Engineer: The target is a SnoaL-like domain-containing protein: MTTEITAYDPTRLPAPVLSYLDARDENRYADARVLFAPAATVLDDGRTYQGTDEIGAWIERSSDEYEYTATRIGQRTDDESSITVQIRLDGNFPGGTVTLRYQFELEEDQITRLEIEV

The starting antibody Fv, with heavy (HC) and light (LC) chains each numbered sequentially, is: VH: EVQLVQSGAEVKKPGSSVKVSCKASGYTFTGVNMLWVRQAPGQGLEWIGEIAPEDGETNYNQKFKDRATLTVDKSTSTAYMELSSLRSEDTAVYYCARPYVSASGPLFLGIWGQGTLVTVSS VL: DIQMTQSPSSVSASVGDRVTITCKASQGNRKGLAWYQQKPGKSPKLLIYAAGRLGSGVPSRFSDSGSGTDFTLTISSLQPEDFATYFCQQIYGNTRTFGGGTKVEIK

Analyst: All structures and outcomes here come from computed models of the interface, not from measurements.

Engineer: What does HC p.Tyr27Met + p.Val101Met do in the first trial?

Analyst: It ranks lower than the start. Originally, both side chains rest against target Val118, and HC Val101 also meets target Val98 and Leu100. Flexible methionines may fit this hydrophobic patch less neatly, but the variant cannot be placed reliably.

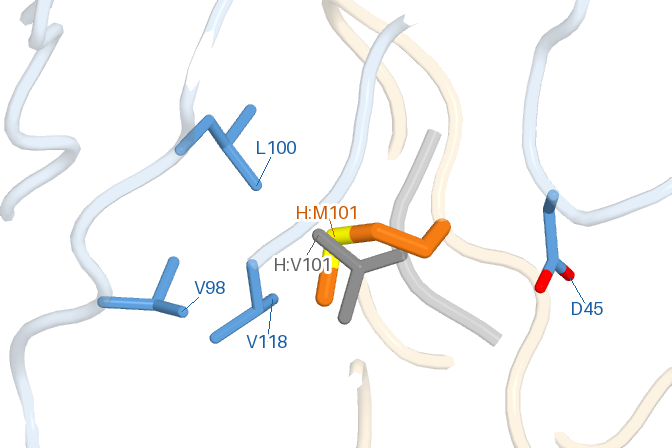
HC p.Val101Met is shown near target Asp45, Val98, Leu100 and Val118, with the old side chain gray, the new orange and the target blue. Here and below, any dashes link polar atoms that lie close in one sampled model; the text counts only contacts that most of the models share.

Engineer: And HC p.Ala52Asp?

Analyst: The ranking is essentially unchanged. Neither residue at this CDR-H2 position keeps contact with the target, so the added charge probably has no partner. The start remains the current lead.

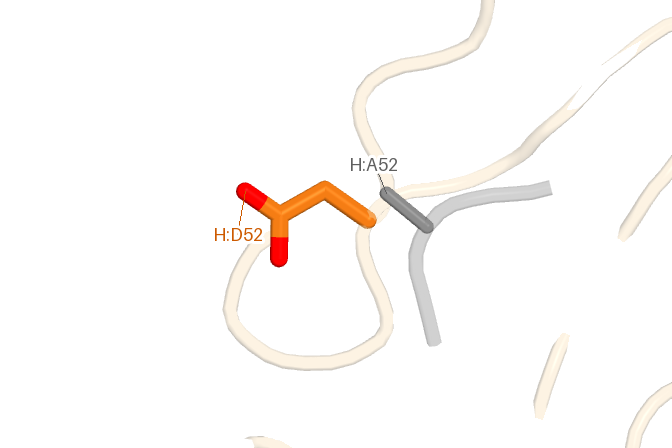
HC p.Ala52Asp appears with no target residue close enough to draw.

Engineer: How about HC p.Gly31Lys + p.Gly105Tyr + LC p.Arg96Lys?

Analyst: That is a poorer predicted binder. In the current lead, HC Gly31 hydrogen-bonds backbone to backbone with target Thr99, HC Gly105 grazes target Tyr66 and Leu89, and LC Arg96 lies against target Pro94. Replacing glycines could crowd the interface, though the new contacts are uncertain.

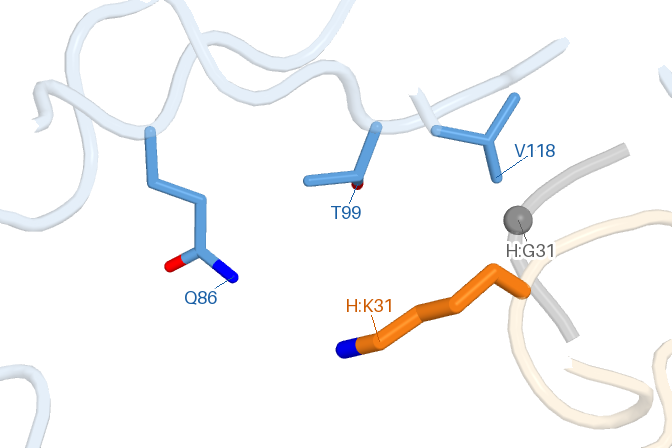
HC p.Gly31Lys is shown with target Gln86, Thr99 and Val118.

Engineer: What happens with HC p.Arg98Lys + LC p.Arg53Lys + p.Ser56Lys?

Analyst: It ranks lower. Beforehand, HC Arg98 and LC Arg53 form salt bridges with target Asp45 and Glu65 respectively, while LC Ser56 touches target Arg47. Lysine keeps arginine's charge but not its hydrogen-bonding geometry, and LC Lys56 might repel target Arg47. Without a dependable pose, both explanations are conjecture.

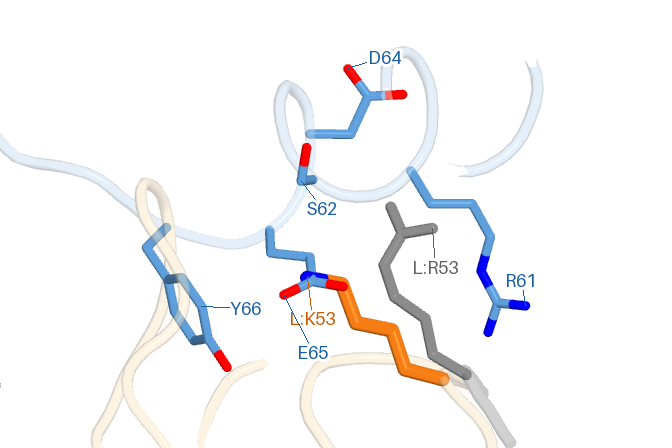
LC p.Arg53Lys is overlaid on the earlier pose, near target Arg61, Glu65 and Tyr66.

Engineer: And HC p.Arg98Tyr alone?

Analyst: This too ranks lower. Neutral tyrosine cannot keep the salt bridge to target Asp45, a plausible cost, although the model leaves its placement unresolved.

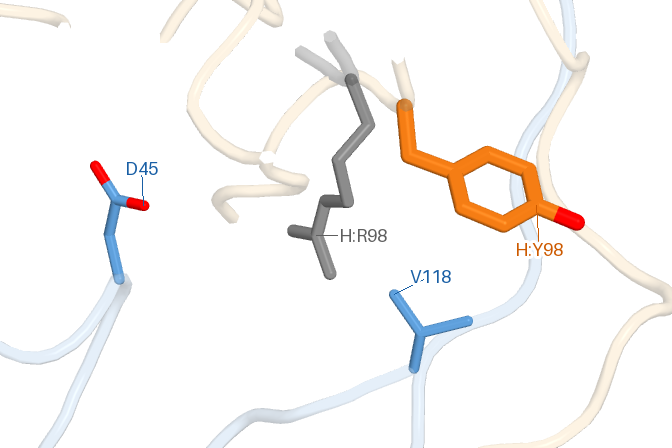
HC p.Arg98Tyr is shown with target Asp45 and Val118.

Engineer: How does HC p.Val101Asn + p.Leu107Tyr fare?

Analyst: The pair makes a poorer predicted binder, with no trustworthy pose. Asparagine puts a polar amide where valine meets target Val98, Leu100 and Val118. Tyrosine adds bulk where leucine fits against target Tyr66 and Phe93. Either could be responsible.

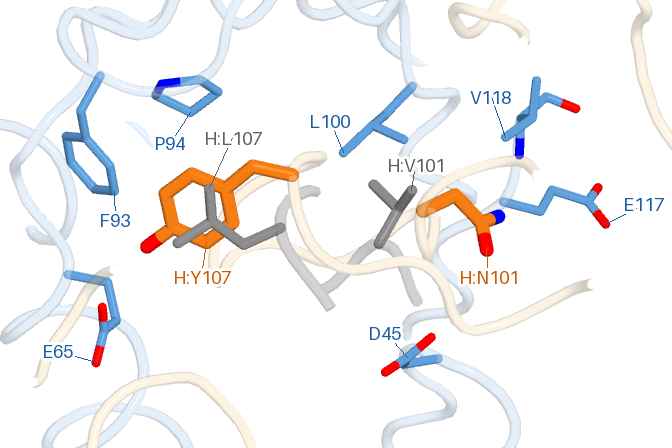
HC p.Val101Asn + p.Leu107Tyr is shown with target Asp45, Phe93, Leu100 and Val118.

Engineer: What about HC p.Tyr27Leu + p.Thr28Trp + LC p.Ser56Asp?

Analyst: It ranks lower, so the start still leads. HC Tyr27 and Thr28 both contact target Val118, with threonine hydrogen-bonding to its backbone, and tryptophan lacks that hydroxyl. LC Asp56 could in principle pair with target Arg47, but the geometry is too uncertain to say.

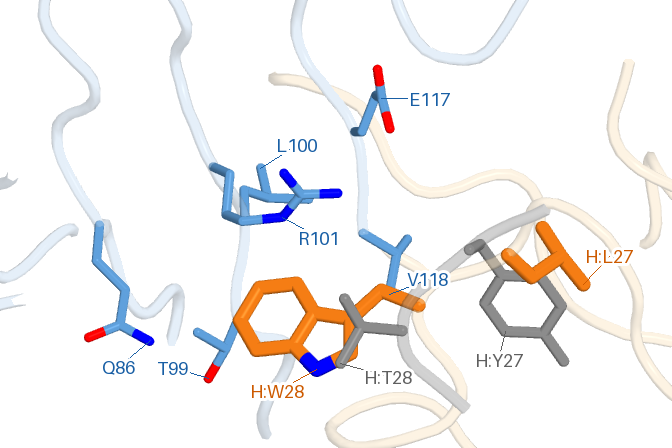
HC p.Tyr27Leu + p.Thr28Trp is overlaid on the earlier pose, near target Thr99, Arg101 and Val118.

Engineer: What comes of HC p.Ser104Trp + LC p.Arg96Glu?

Analyst: It ranks higher and becomes the current lead. In CDR-H3, serine's hydrogen bond to the target Ser62 backbone gives way to tryptophan packing against target Trp58, on a helix. LC Glu96 only brushes target Pro94, where arginine sat more closely. The aromatic contact is the likelier benefit, but neither mutation is tested alone.

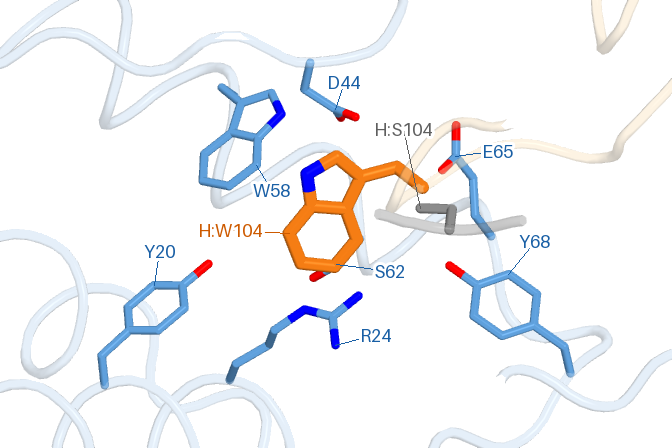
HC p.Ser104Trp is shown with target Trp58, Ser62, Glu65 and Tyr68.

Engineer: On that background, what does HC p.Tyr100Phe do?

Analyst: It ranks about level and is not kept. Both rings lean on target Asp45, suggesting that the hydroxyl adds little in this design.

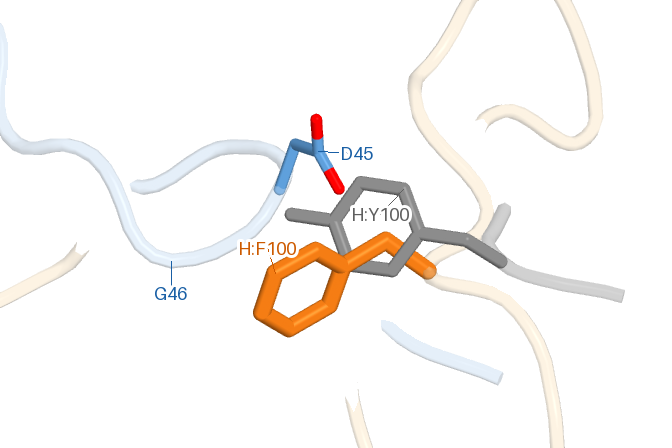
HC p.Tyr100Phe is shown with target Asp45 and Gly46.

Engineer: And HC p.Pro106Thr?

Analyst: This is a better predicted binder and carries forward. In the current lead, proline has no persistent target contact. Threonine nestles against target Phe93 and Val98 and hydrogen-bonds to the target Pro94 backbone. Its methyl and hydroxyl seem suited to a hydrophobic patch edged by a loop carbonyl.

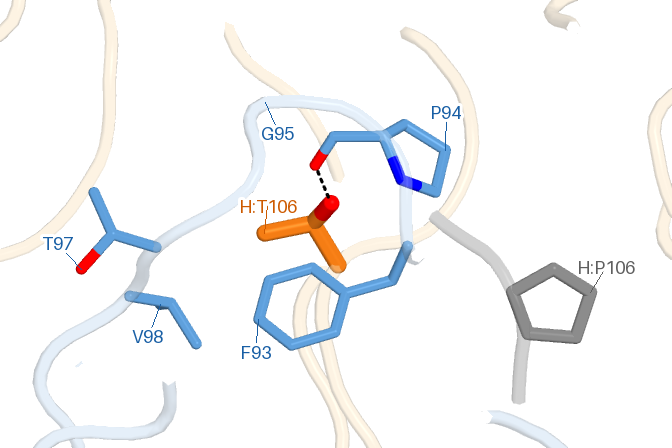
HC p.Pro106Thr is shown near target Phe93, Pro94 and Val98, with the old binder overlaid on the new pose.

Engineer: How does HC p.Val32Met + p.Arg98Trp + LC p.Arg53Tyr compare?

Analyst: It ranks far lower. Before the change, HC Val32 sits against target Val98 and Val118, HC Arg98 only skims target Val118, and LC Arg53 forms salt bridges with target Asp45 and Glu65. Added bulk and lost charge are both suspects, but no reliable arrangement emerges.

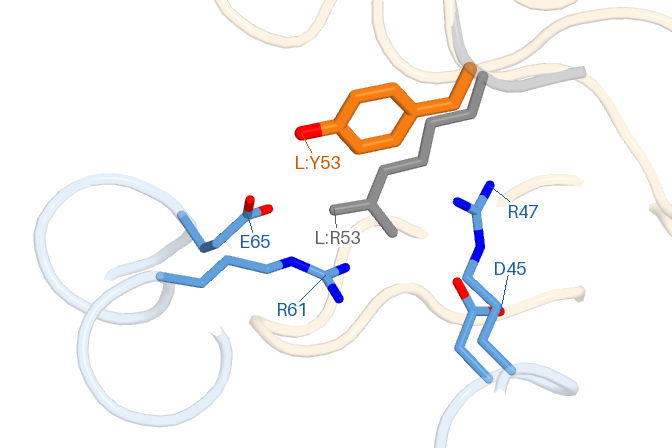
LC p.Arg53Tyr is overlaid on the earlier pose, near target Asp45, Arg47, Arg61 and Glu65.

Engineer: What about HC p.Val32Leu + p.Glu50Asp + p.Gly105Ala?

Analyst: The result is a much poorer predicted binder. HC Leu32 keeps valine's partners, HC Asp50 loses a faint contact with target Gly95, and HC Ala105 presses on target Tyr68 and Phe93. Next door, HC Thr106 loses its hydrogen bond to target Pro94 and its contact with target Val98, although HC Arg98 regains its salt bridge. The added methyl may displace the loop, but this trial cannot isolate that.

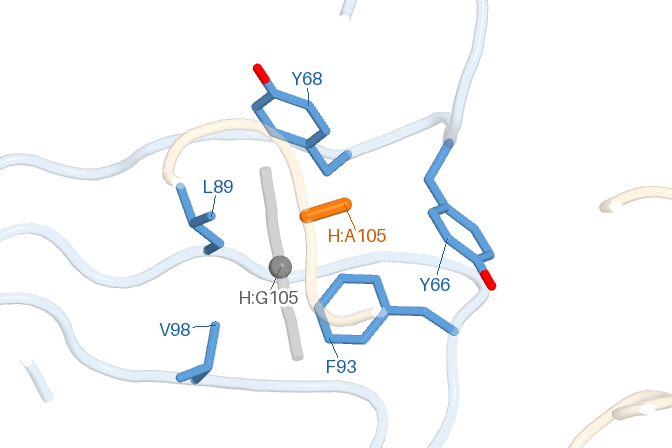
HC p.Gly105Ala is shown with target Tyr68, Leu89 and Phe93.

Engineer: And HC p.Tyr100Thr + LC p.Gly32Tyr + p.Glu96Met?

Analyst: That ranks higher, and all three mutations enter the current lead. Where glycine made no lasting contact, LC Tyr32 lies against target Tyr66 and hydrogen-bonds to the target Asn92 backbone. Neighbouring LC Lys31 also engages target Tyr66, while losing a bond to target Asp64. HC Thr100, like the tyrosine before it, hardly reaches target Asp45, and neither residue at LC 96 holds a contact. The new CDR-L1 contacts plausibly help, though credit belongs to the set.

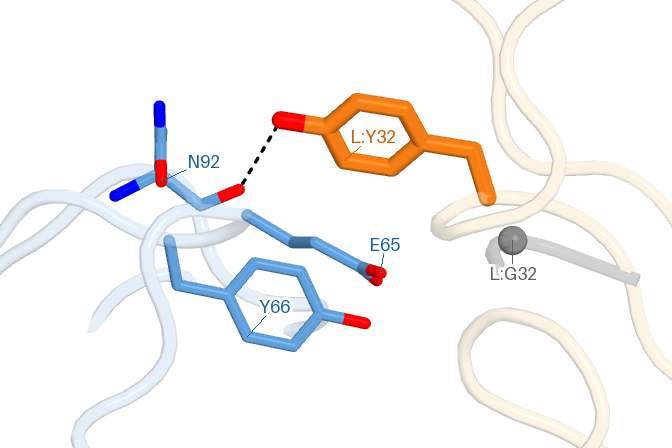
LC p.Gly32Tyr is shown with target Glu65, Tyr66 and Asn92.

Engineer: What follows from HC p.Ser102Ala + p.Thr106Arg + LC p.Tyr49Phe?

Analyst: It ranks far lower, and the pose shifts. HC Arg106 reaches target Tyr68 and Leu89, abandoning threonine's contacts around target Phe93. LC Phe49 lacks the hydroxyl that bonded to target Asp45, while HC 102 makes only glancing contacts either way. Lost hydrogen bonds and arginine's length may both contribute.

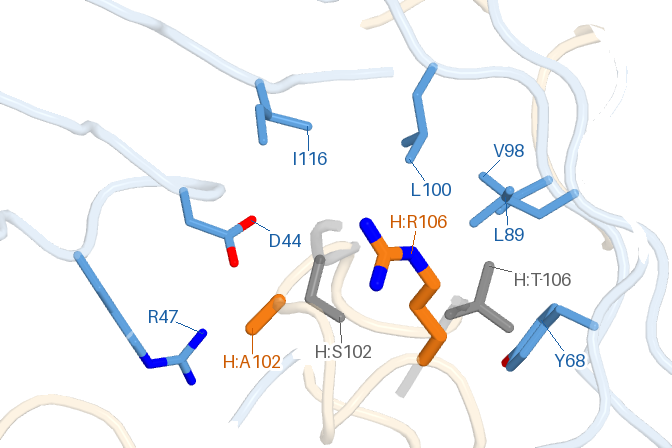
HC p.Ser102Ala + p.Thr106Arg is shown with target Asp44, Tyr68, Leu89 and Val98.

Engineer: How about HC p.Ala103Lys + p.Thr106Tyr + LC p.Arg53Tyr?

Analyst: It is a much poorer predicted binder. HC Lys103 keeps the backbone bond to target Asp44 and reaches target Trp58, but HC Trp104 loses its contact with that ring. HC Tyr106 finds no steady partner. LC Tyr53 trades the salt bridge with target Asp45 for a hydrogen bond to target Arg47. The gains apparently fail to cover the losses.

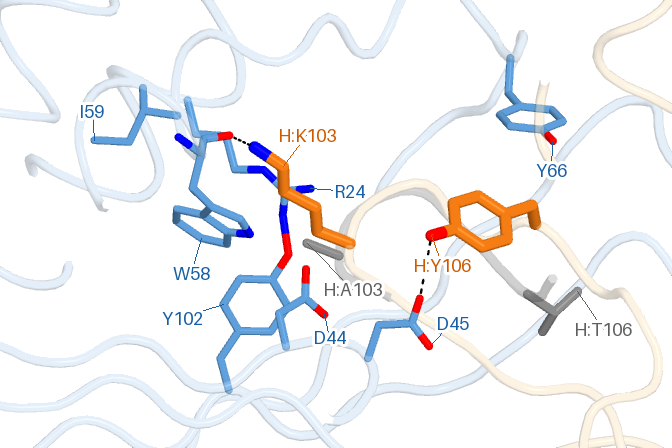
HC p.Ala103Lys + p.Thr106Tyr is shown with target Asp44, Asp45, Trp58 and Tyr66.

Engineer: Which design ranks highest overall?

Analyst: The one carrying HC p.Tyr100Thr + p.Ser104Trp + p.Pro106Thr + LC p.Gly32Tyr + p.Arg96Met. It ranks far higher than the start, with a confidently predicted interface: VH: EVQLVQSGAEVKKPGSSVKVSCKASGYTFTGVNMLWVRQAPGQGLEWIGEIAPEDGETNYNQKFKDRATLTVDKSTSTAYMELSSLRSEDTAVYYCARPTVSAWGTLFLGIWGQGTLVTVSS VL: DIQMTQSPSSVSASVGDRVTITCKASQGNRKYLAWYQQKPGKSPKLLIYAAGRLGSGVPSRFSDSGSGTDFTLTISSLQPEDFATYFCQQIYGNTMTFGGGTKVEIK

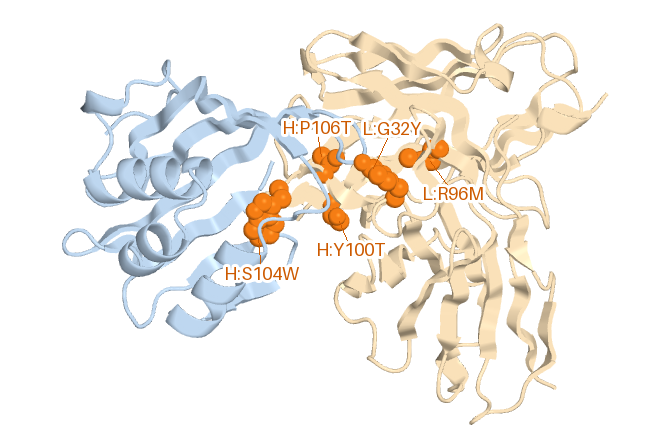
The whole final complex shows the target in pale blue, the binder in pale orange and side chains differing from the start as orange spheres.

Engineer: What does this target want from a binder?

Analyst: The predictions favor a compact, hydrogen-bonding threonine at HC 106, beside target Phe93, Pro94 and Val98. On the evidence of combined mutations, they also favor aromatics at HC 104 and LC 32, facing target Trp58 and Tyr66. HC Tyr27, Thr28, Val32 and Val101 cover the hydrophobic patch around target Val118, while the hydroxyl of LC Tyr49 and the charge of LC Arg53 complement target Asp45.

They disfavor tyrosine in place of HC Arg98. More tentatively, since these changes come in groups, they argue against enlarging HC Gly31, Val32, Gly105 or Thr106, making HC Val101 polar, or removing the light chain's partners for target Asp45.